Editing a nanobody against a BrnT family toxin

The target was a BrnT family toxin from an Acidobacteriota bacterium: MEFEWDENKNVANIKNHDGISFEKAVKAFDDDLAIPFEDLEHSDENETRYGLIEMCETSLVFVSFTFRGENCRIISARKASRKMEKIYADND

The starting nanobody, numbered sequentially along its chain, was: QVQLQESGGGLVQAGGSLRLSCVASGRTSSKNNIVWFRQAPGKERKFVAAILDDATSYAESVKGRFTISRDNAKNTVHLQMNSLKPEDTAVYYCHSLFIRGSGGYWGKGTQVTVSS

All structures and binding changes described here were predicted by a computational model, and none was observed experimentally.

Variant 1. The edit p.Leu52Tyr was predicted to be highly detrimental to binding relative to the parent sequence, here the starting nanobody. Binder Leu52, in CDR2, had rested against the target's aromatic residues Tyr50, Phe65 and Phe67. With tyrosine, the nanobody could not be placed reliably, perhaps because a larger ring with a polar tip fitted this cluster poorly.

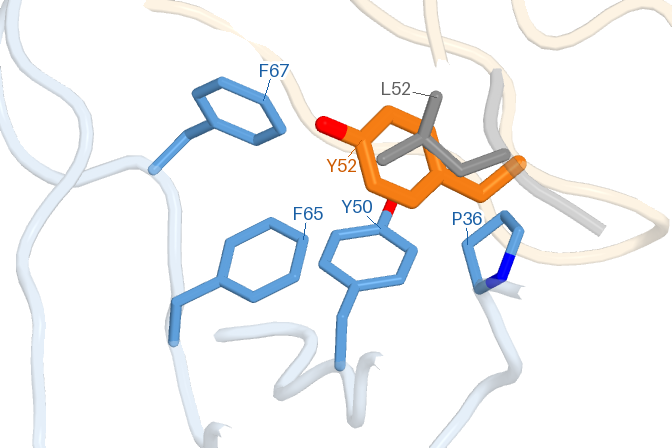
The p.Leu52Tyr variant is laid onto the parent pose, with the old side chain gray, the new one orange, and target Pro36, Tyr50, Phe65 and Phe67 blue. The close-ups each come from a single predicted structure, whose polar contacts are dashed; the text counts only contacts that most of the models share.

Variant 2. The predicted consequence of p.Leu52Phe was greatly weakened binding. Leucine's contacts with the aromatic cluster again gave way to an uncertain pose. Since phenylalanine lacks tyrosine's hydroxyl, the bulk or flat shape of the ring was the likelier problem in both variants.

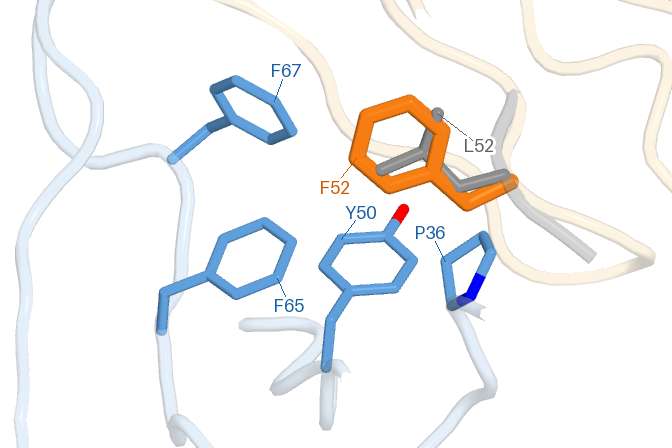
The p.Leu52Phe variant is laid onto the parent pose beside target Pro36, Tyr50, Phe65 and Phe67.

Variant 3. For the p.Phe98Ile variant, the predicted affinity declined steeply. Binder Phe98, in CDR3, had nestled among target Phe29, Ala34, Pro36 and Leu52, whereas isoleucine yielded no dependable pose. Both side chains are hydrophobic, which suggested that this patch also needed the reach and shape of the phenyl ring.

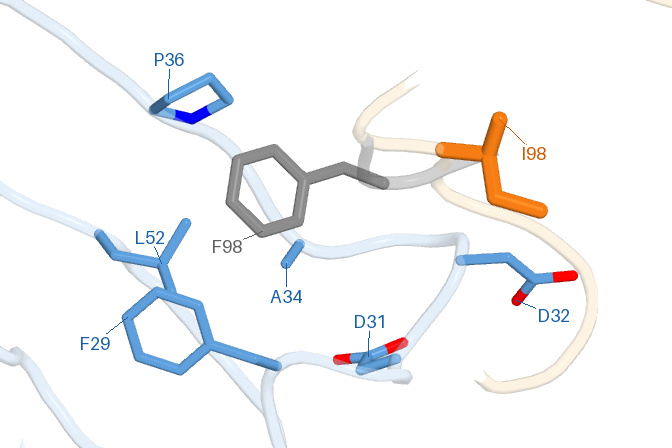
The p.Phe98Ile variant is overlaid on the parent pose, with target residues including Phe29, Ala34, Pro36 and Leu52.

Variant 4. Together, p.Thr56Asn and p.Arg100Tyr were expected to be detrimental to binding relative to the parent sequence. In CDR2, the backbone of Thr56 had hydrogen-bonded to target Thr48, while in CDR3, Arg100 had formed a salt bridge with target Asp32. The variant's placement was uncertain. Losing a positive charge near an acidic residue may have hurt, but the two edits' effects could not be separated.

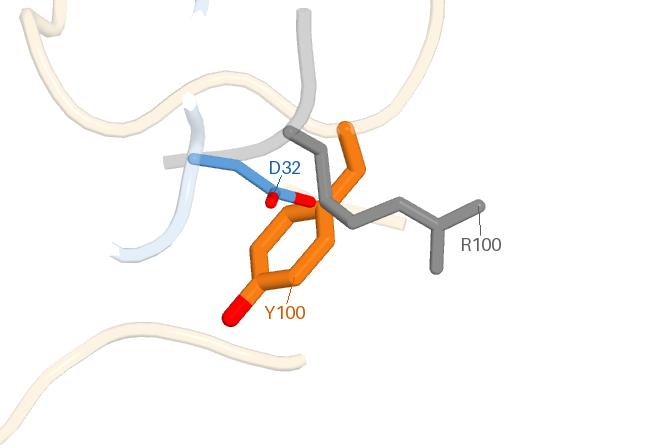
The p.Arg100Tyr edit is shown on the parent pose beside target Asp32.

Variant 5. The computed consequence of p.Thr56Gln with p.Ile99Arg was strengthened binding. Binder Gln56 kept the backbone hydrogen bond to target Thr48. In CDR3, Ile99 had only grazed target Asp32, whereas Arg99 formed a salt bridge with target Asp30 and a backbone-to-backbone hydrogen bond with target Phe29. Binder Leu97 also gained contacts with target Phe29, Pro36 and Phe65, although binder Arg100 lost its salt bridge to Asp32. This comparison alone could not divide the credit, and both edits were carried into the new parent sequence.

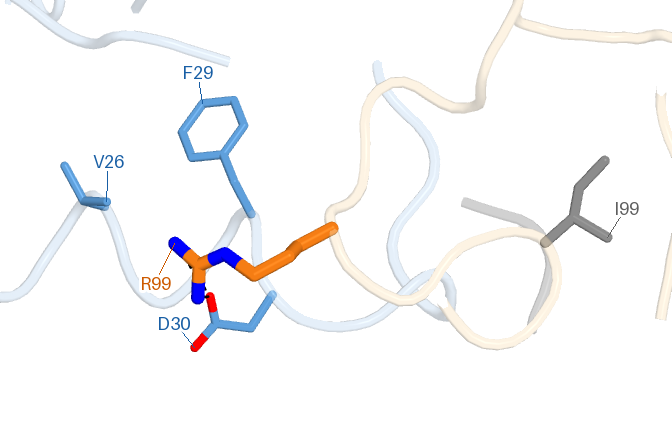
The p.Ile99Arg edit is shown with target Val26, Phe29 and Asp30, the old binder laid onto the new pose.

Variant 6. For the p.Arg99Ile variant, the modelled affinity declined. Restoring isoleucine removed the bonds to target Phe29 and Asp30, left a glancing contact with Asp32, and undid the gains of binder Leu97. Because Gln56 remained in the binder, this reversal showed that position 99 had contributed to the preceding improvement. The parent sequence kept Arg99.

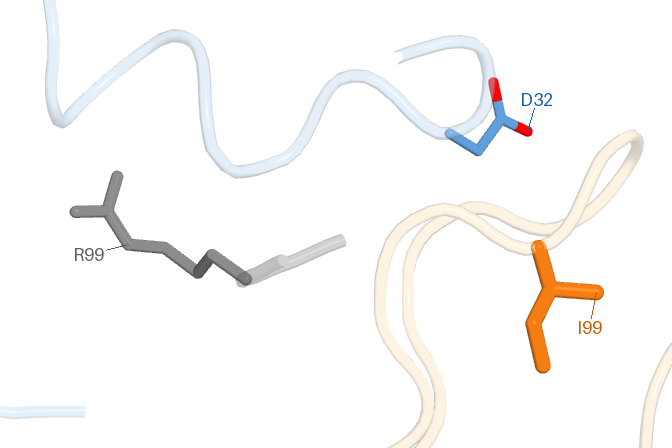
The p.Arg99Ile edit is shown with target Asp32, the old binder laid onto the new pose.

Variant 7. Relative to the parent sequence, p.Arg99Gly was predicted to benefit binding. Glycine gave up the salt bridge to target Asp30 but retained the backbone bond to Phe29. Binder Val35 gained contact with target Phe67, binder His95 met target Met1, and binder Phe47 formed a backbone bond with target Glu70, while binder Leu97 and Phe98 shed some contacts. The salt bridge was thus dispensable. Arginine and glycine may both have allowed a loop shape that beta-branched isoleucine resisted, with glycine adopting it more easily. Gly99 joined Gln56 in the parent sequence.

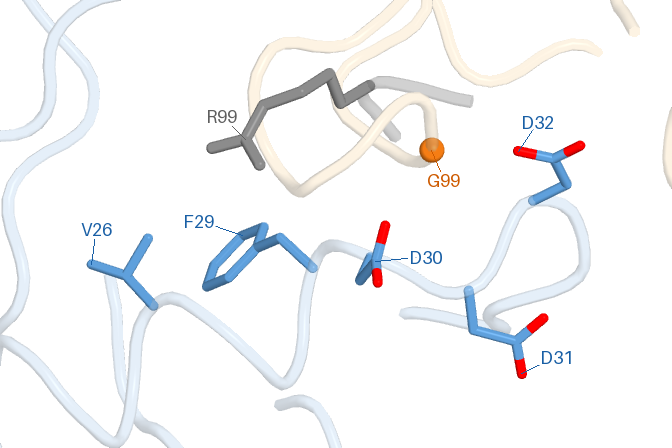
The p.Arg99Gly edit is shown with target Val26, Phe29, Asp30, Asp31 and Asp32.

Variant 8. The predicted consequence of p.Thr28Ser with p.Asn33Ser, both in CDR1, was weakened binding. Binder position 28 only brushed target Leu33 with either side chain. Binder Asn33 had leaned on target Pro36, which the shorter serine scarcely reached, and binder Ser102 lost its hydrogen bond to the backbone of target Val26. The contacts hinted at position 33, although neither edit was tested alone.

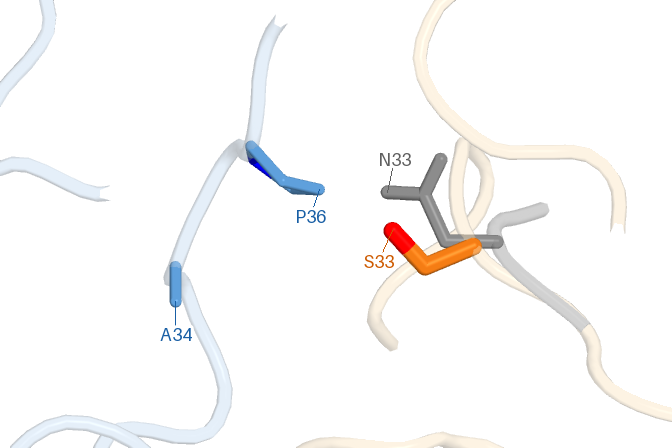
The p.Asn33Ser edit is shown with target Ala34 and Pro36.

Variant 9. For the p.His95Val variant, the computed affinity fell sharply. Both residues at this CDR3 position touched target Met1, so the local contacts did not explain the drop. Farther away, binder Lys46 lost its salt bridge to target Glu70, the backbone bond of binder Phe47 moved from Glu70 to target Gly69, and binder Glu44 approached the similarly charged Glu70. These framework changes may have carried the cost.

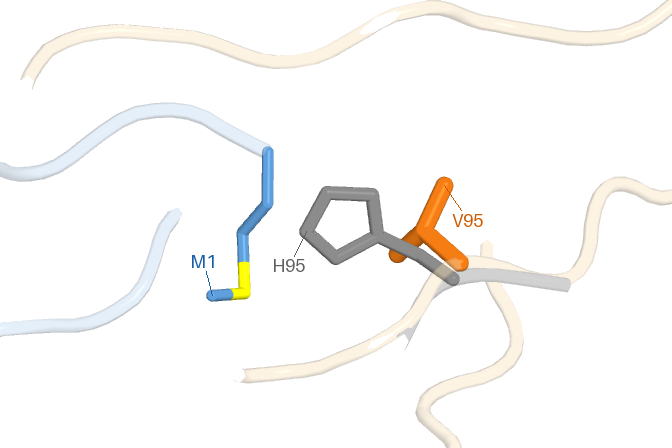
The p.His95Val edit is shown with target Met1.

Variant 10. The edit p.Tyr105Val was expected to be strongly detrimental to binding compared with the parent sequence. Tyr105, in CDR3, had lain against target Asp32 and hydrogen-bonded to it. Valine, which is shorter and has no hydroxyl to offer a carboxylate, made no lasting target contact. Binder Asp53 also lost its hold on target Phe37 and Glu38, suggesting that the disturbance reached CDR2.

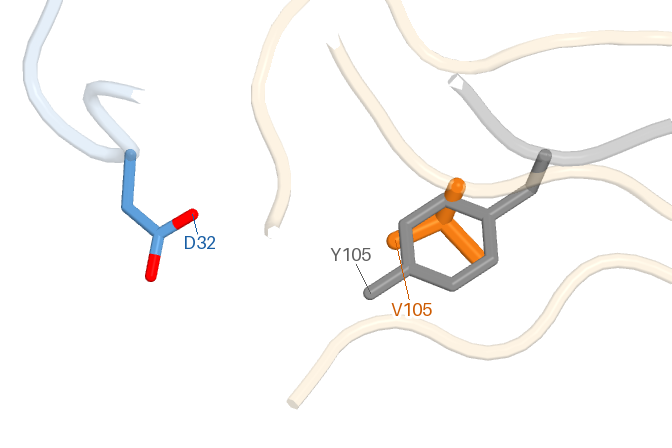
The p.Tyr105Val edit is shown with target Asp32.

Variant 11. The modelled consequence of p.Leu52Ala with p.Ser102Lys was much weaker binding. Binder Leu52 had engaged the aromatic cluster, while Ser102, in CDR3, had sat against target Val26 and Phe29 and formed hydrogen bonds with Val26 and Asp30. No reliable pose emerged for the variant. Alanine may have left a gap, or lysine may have crowded serine's site, and either could have accounted for the loss.

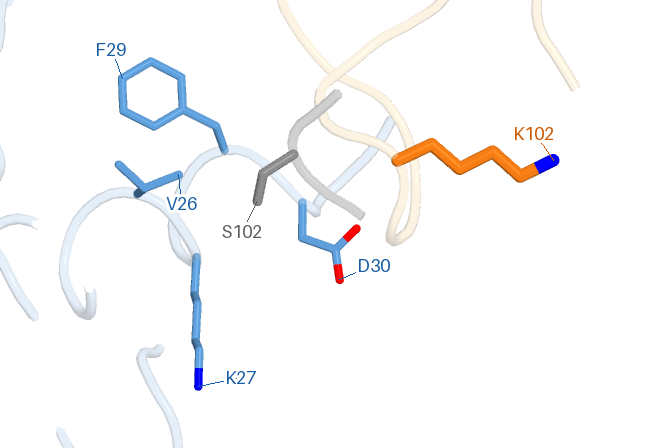
The p.Ser102Lys edit is shown on the parent pose with target Val26, Lys27, Phe29 and Asp30.

Variant 12. For the variant combining p.Asn33Phe and p.Ser102Trp, the predicted affinity declined greatly. In a shifted pose, binder Phe33 kept asparagine's contact with target Pro36 and also reached Tyr50, Phe65 and Phe67, while binder Leu52 lost the latter two. Binder Trp102 kept none of serine's contacts. The new ring at position 33 may have competed with leucine for the same surface, although the edits were not separated. Extra contacts at one residue did not ensure a better interface.

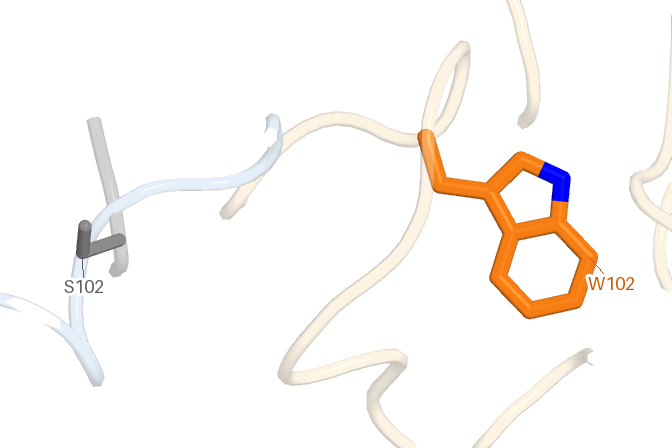
The p.Ser102Trp edit is shown with the old binder laid onto the new pose and no target residue near enough to draw.

Variant 13. Relative to the parent sequence, p.Ser57Tyr with p.Gly103Lys was predicted to be very harmful to binding. Ser57, in CDR2, had hydrogen-bonded to target Tyr50 and touched Phe67, and Gly103, in CDR3, had paired its backbone with that of target Met1. The variant could not be positioned with confidence. Both edits put large side chains where small residues had approached the target closely, so crowding was plausible at either site.

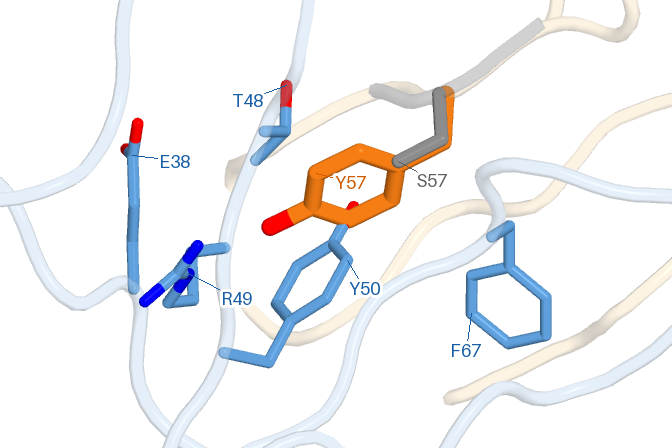
The p.Ser57Tyr edit is shown on the parent pose with target Glu38, Thr48, Arg49, Tyr50 and Phe67.

Variant 14. The expected consequence of p.Arg100Asp was severely weakened binding. In this parent sequence, Arg100 only skimmed target Asp30 and Asp32, yet aspartate left the pose unresolved. Lost contacts explained little. More probably, the new negative charge was repelled by the target's acidic stretch of Asp30, Asp31 and Asp32, since charges act beyond touching distance.

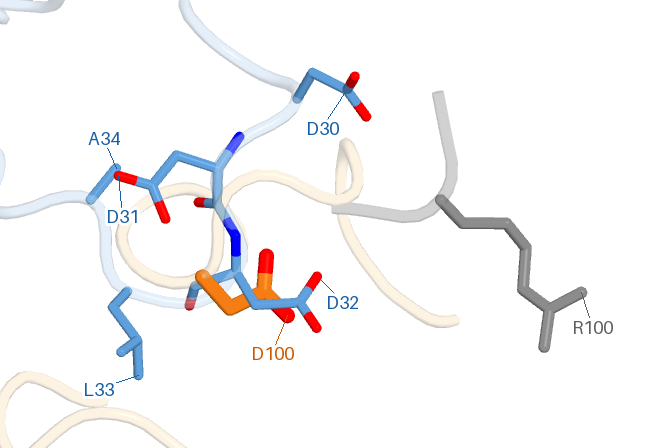
The p.Arg100Asp variant is laid onto the parent pose beside target Asp30 through Ala34.

Variant 15. For the variant carrying p.Phe98Trp and p.Arg100Phe, the modelled affinity dropped steeply. The pose moved, and binder Trp98 failed to hold the hydrophobic patch that phenylalanine had occupied. Binder Phe100 made a backbone hydrogen bond to target Asp30, which arginine had only grazed, but binder Leu97 lost target Phe29 and Phe65. Tryptophan may have been too large, though removing the positive charge could also have contributed.

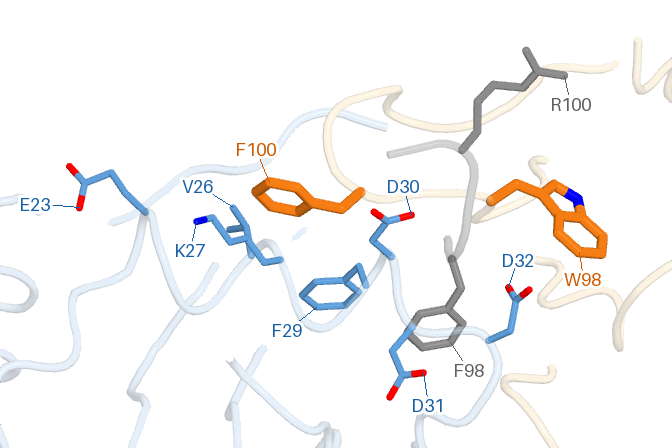
The p.Phe98Trp and p.Arg100Phe edits are shown with target residues including Val26, Phe29, Asp30 and Asp32.

Variant 16. The edit p.Ser57Pro was computed to be highly detrimental to binding relative to the parent sequence. Proline still touched target Tyr50 but lost serine's hydrogen bond to it and the contact with Phe67. The nanobody settled differently, gaining CDR1 hydrogen bonds to target Asp32 and Ala34 but losing the salt bridge from binder Lys46 to target Glu70. Proline's missing hydroxyl and constrained backbone were both plausible causes.

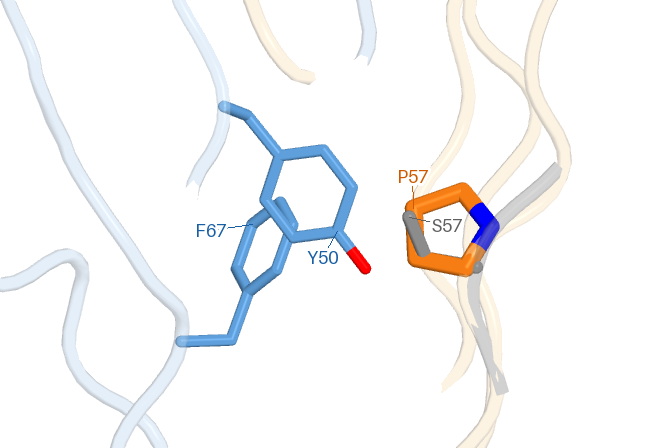
The p.Ser57Pro edit is shown with target Tyr50 and Phe67, the old binder laid onto the new pose.

The best design overall was variant 7, which carried p.Thr56Gln and p.Ile99Gly relative to the starting nanobody and was predicted to bind far better than it.

Its sequence was: QVQLQESGGGLVQAGGSLRLSCVASGRTSSKNNIVWFRQAPGKERKFVAAILDDAQSYAESVKGRFTISRDNAKNTVHLQMNSLKPEDTAVYYCHSLFGRGSGGYWGKGTQVTVSS

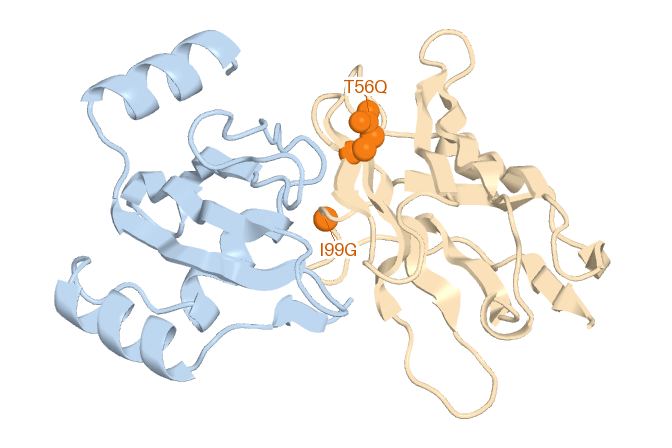
The whole final complex is shown with the target pale blue, the binder pale orange, and the side chains that differ from the start as orange spheres.

Against this target, the predictions favored two closely fitted hydrophobic anchors. Binder Leu52 met target Tyr50, Phe65 and Phe67, and binder Phe98 met target Phe29, Ala34, Pro36 and Leu52, with binder Leu97 touching both patches. Aromatic rings at position 52 and isoleucine at 98 fared badly, as did paired edits containing alanine at 52 or tryptophan at 98.

Around these anchors, the predictions favored small residues and hydrogen bonds. At binder position 99, glycine outperformed arginine, which outperformed isoleucine, and the backbone bond to target Phe29 appeared to matter more than a salt bridge. Binder Ser57, Ser102 and Gly103 were best left small, although the evidence for the last two came only from paired edits. Gln56 was retained without any separate sign of benefit.

The predictions also favored keeping binder Tyr105 for its hydrogen bond to target Asp32, binder His95 beside target Met1, and a pose that preserved the salt bridge between binder Lys46 and target Glu70. They argued against proline at binder position 57 and against a negative charge at binder position 100, next to the target's acidic stretch.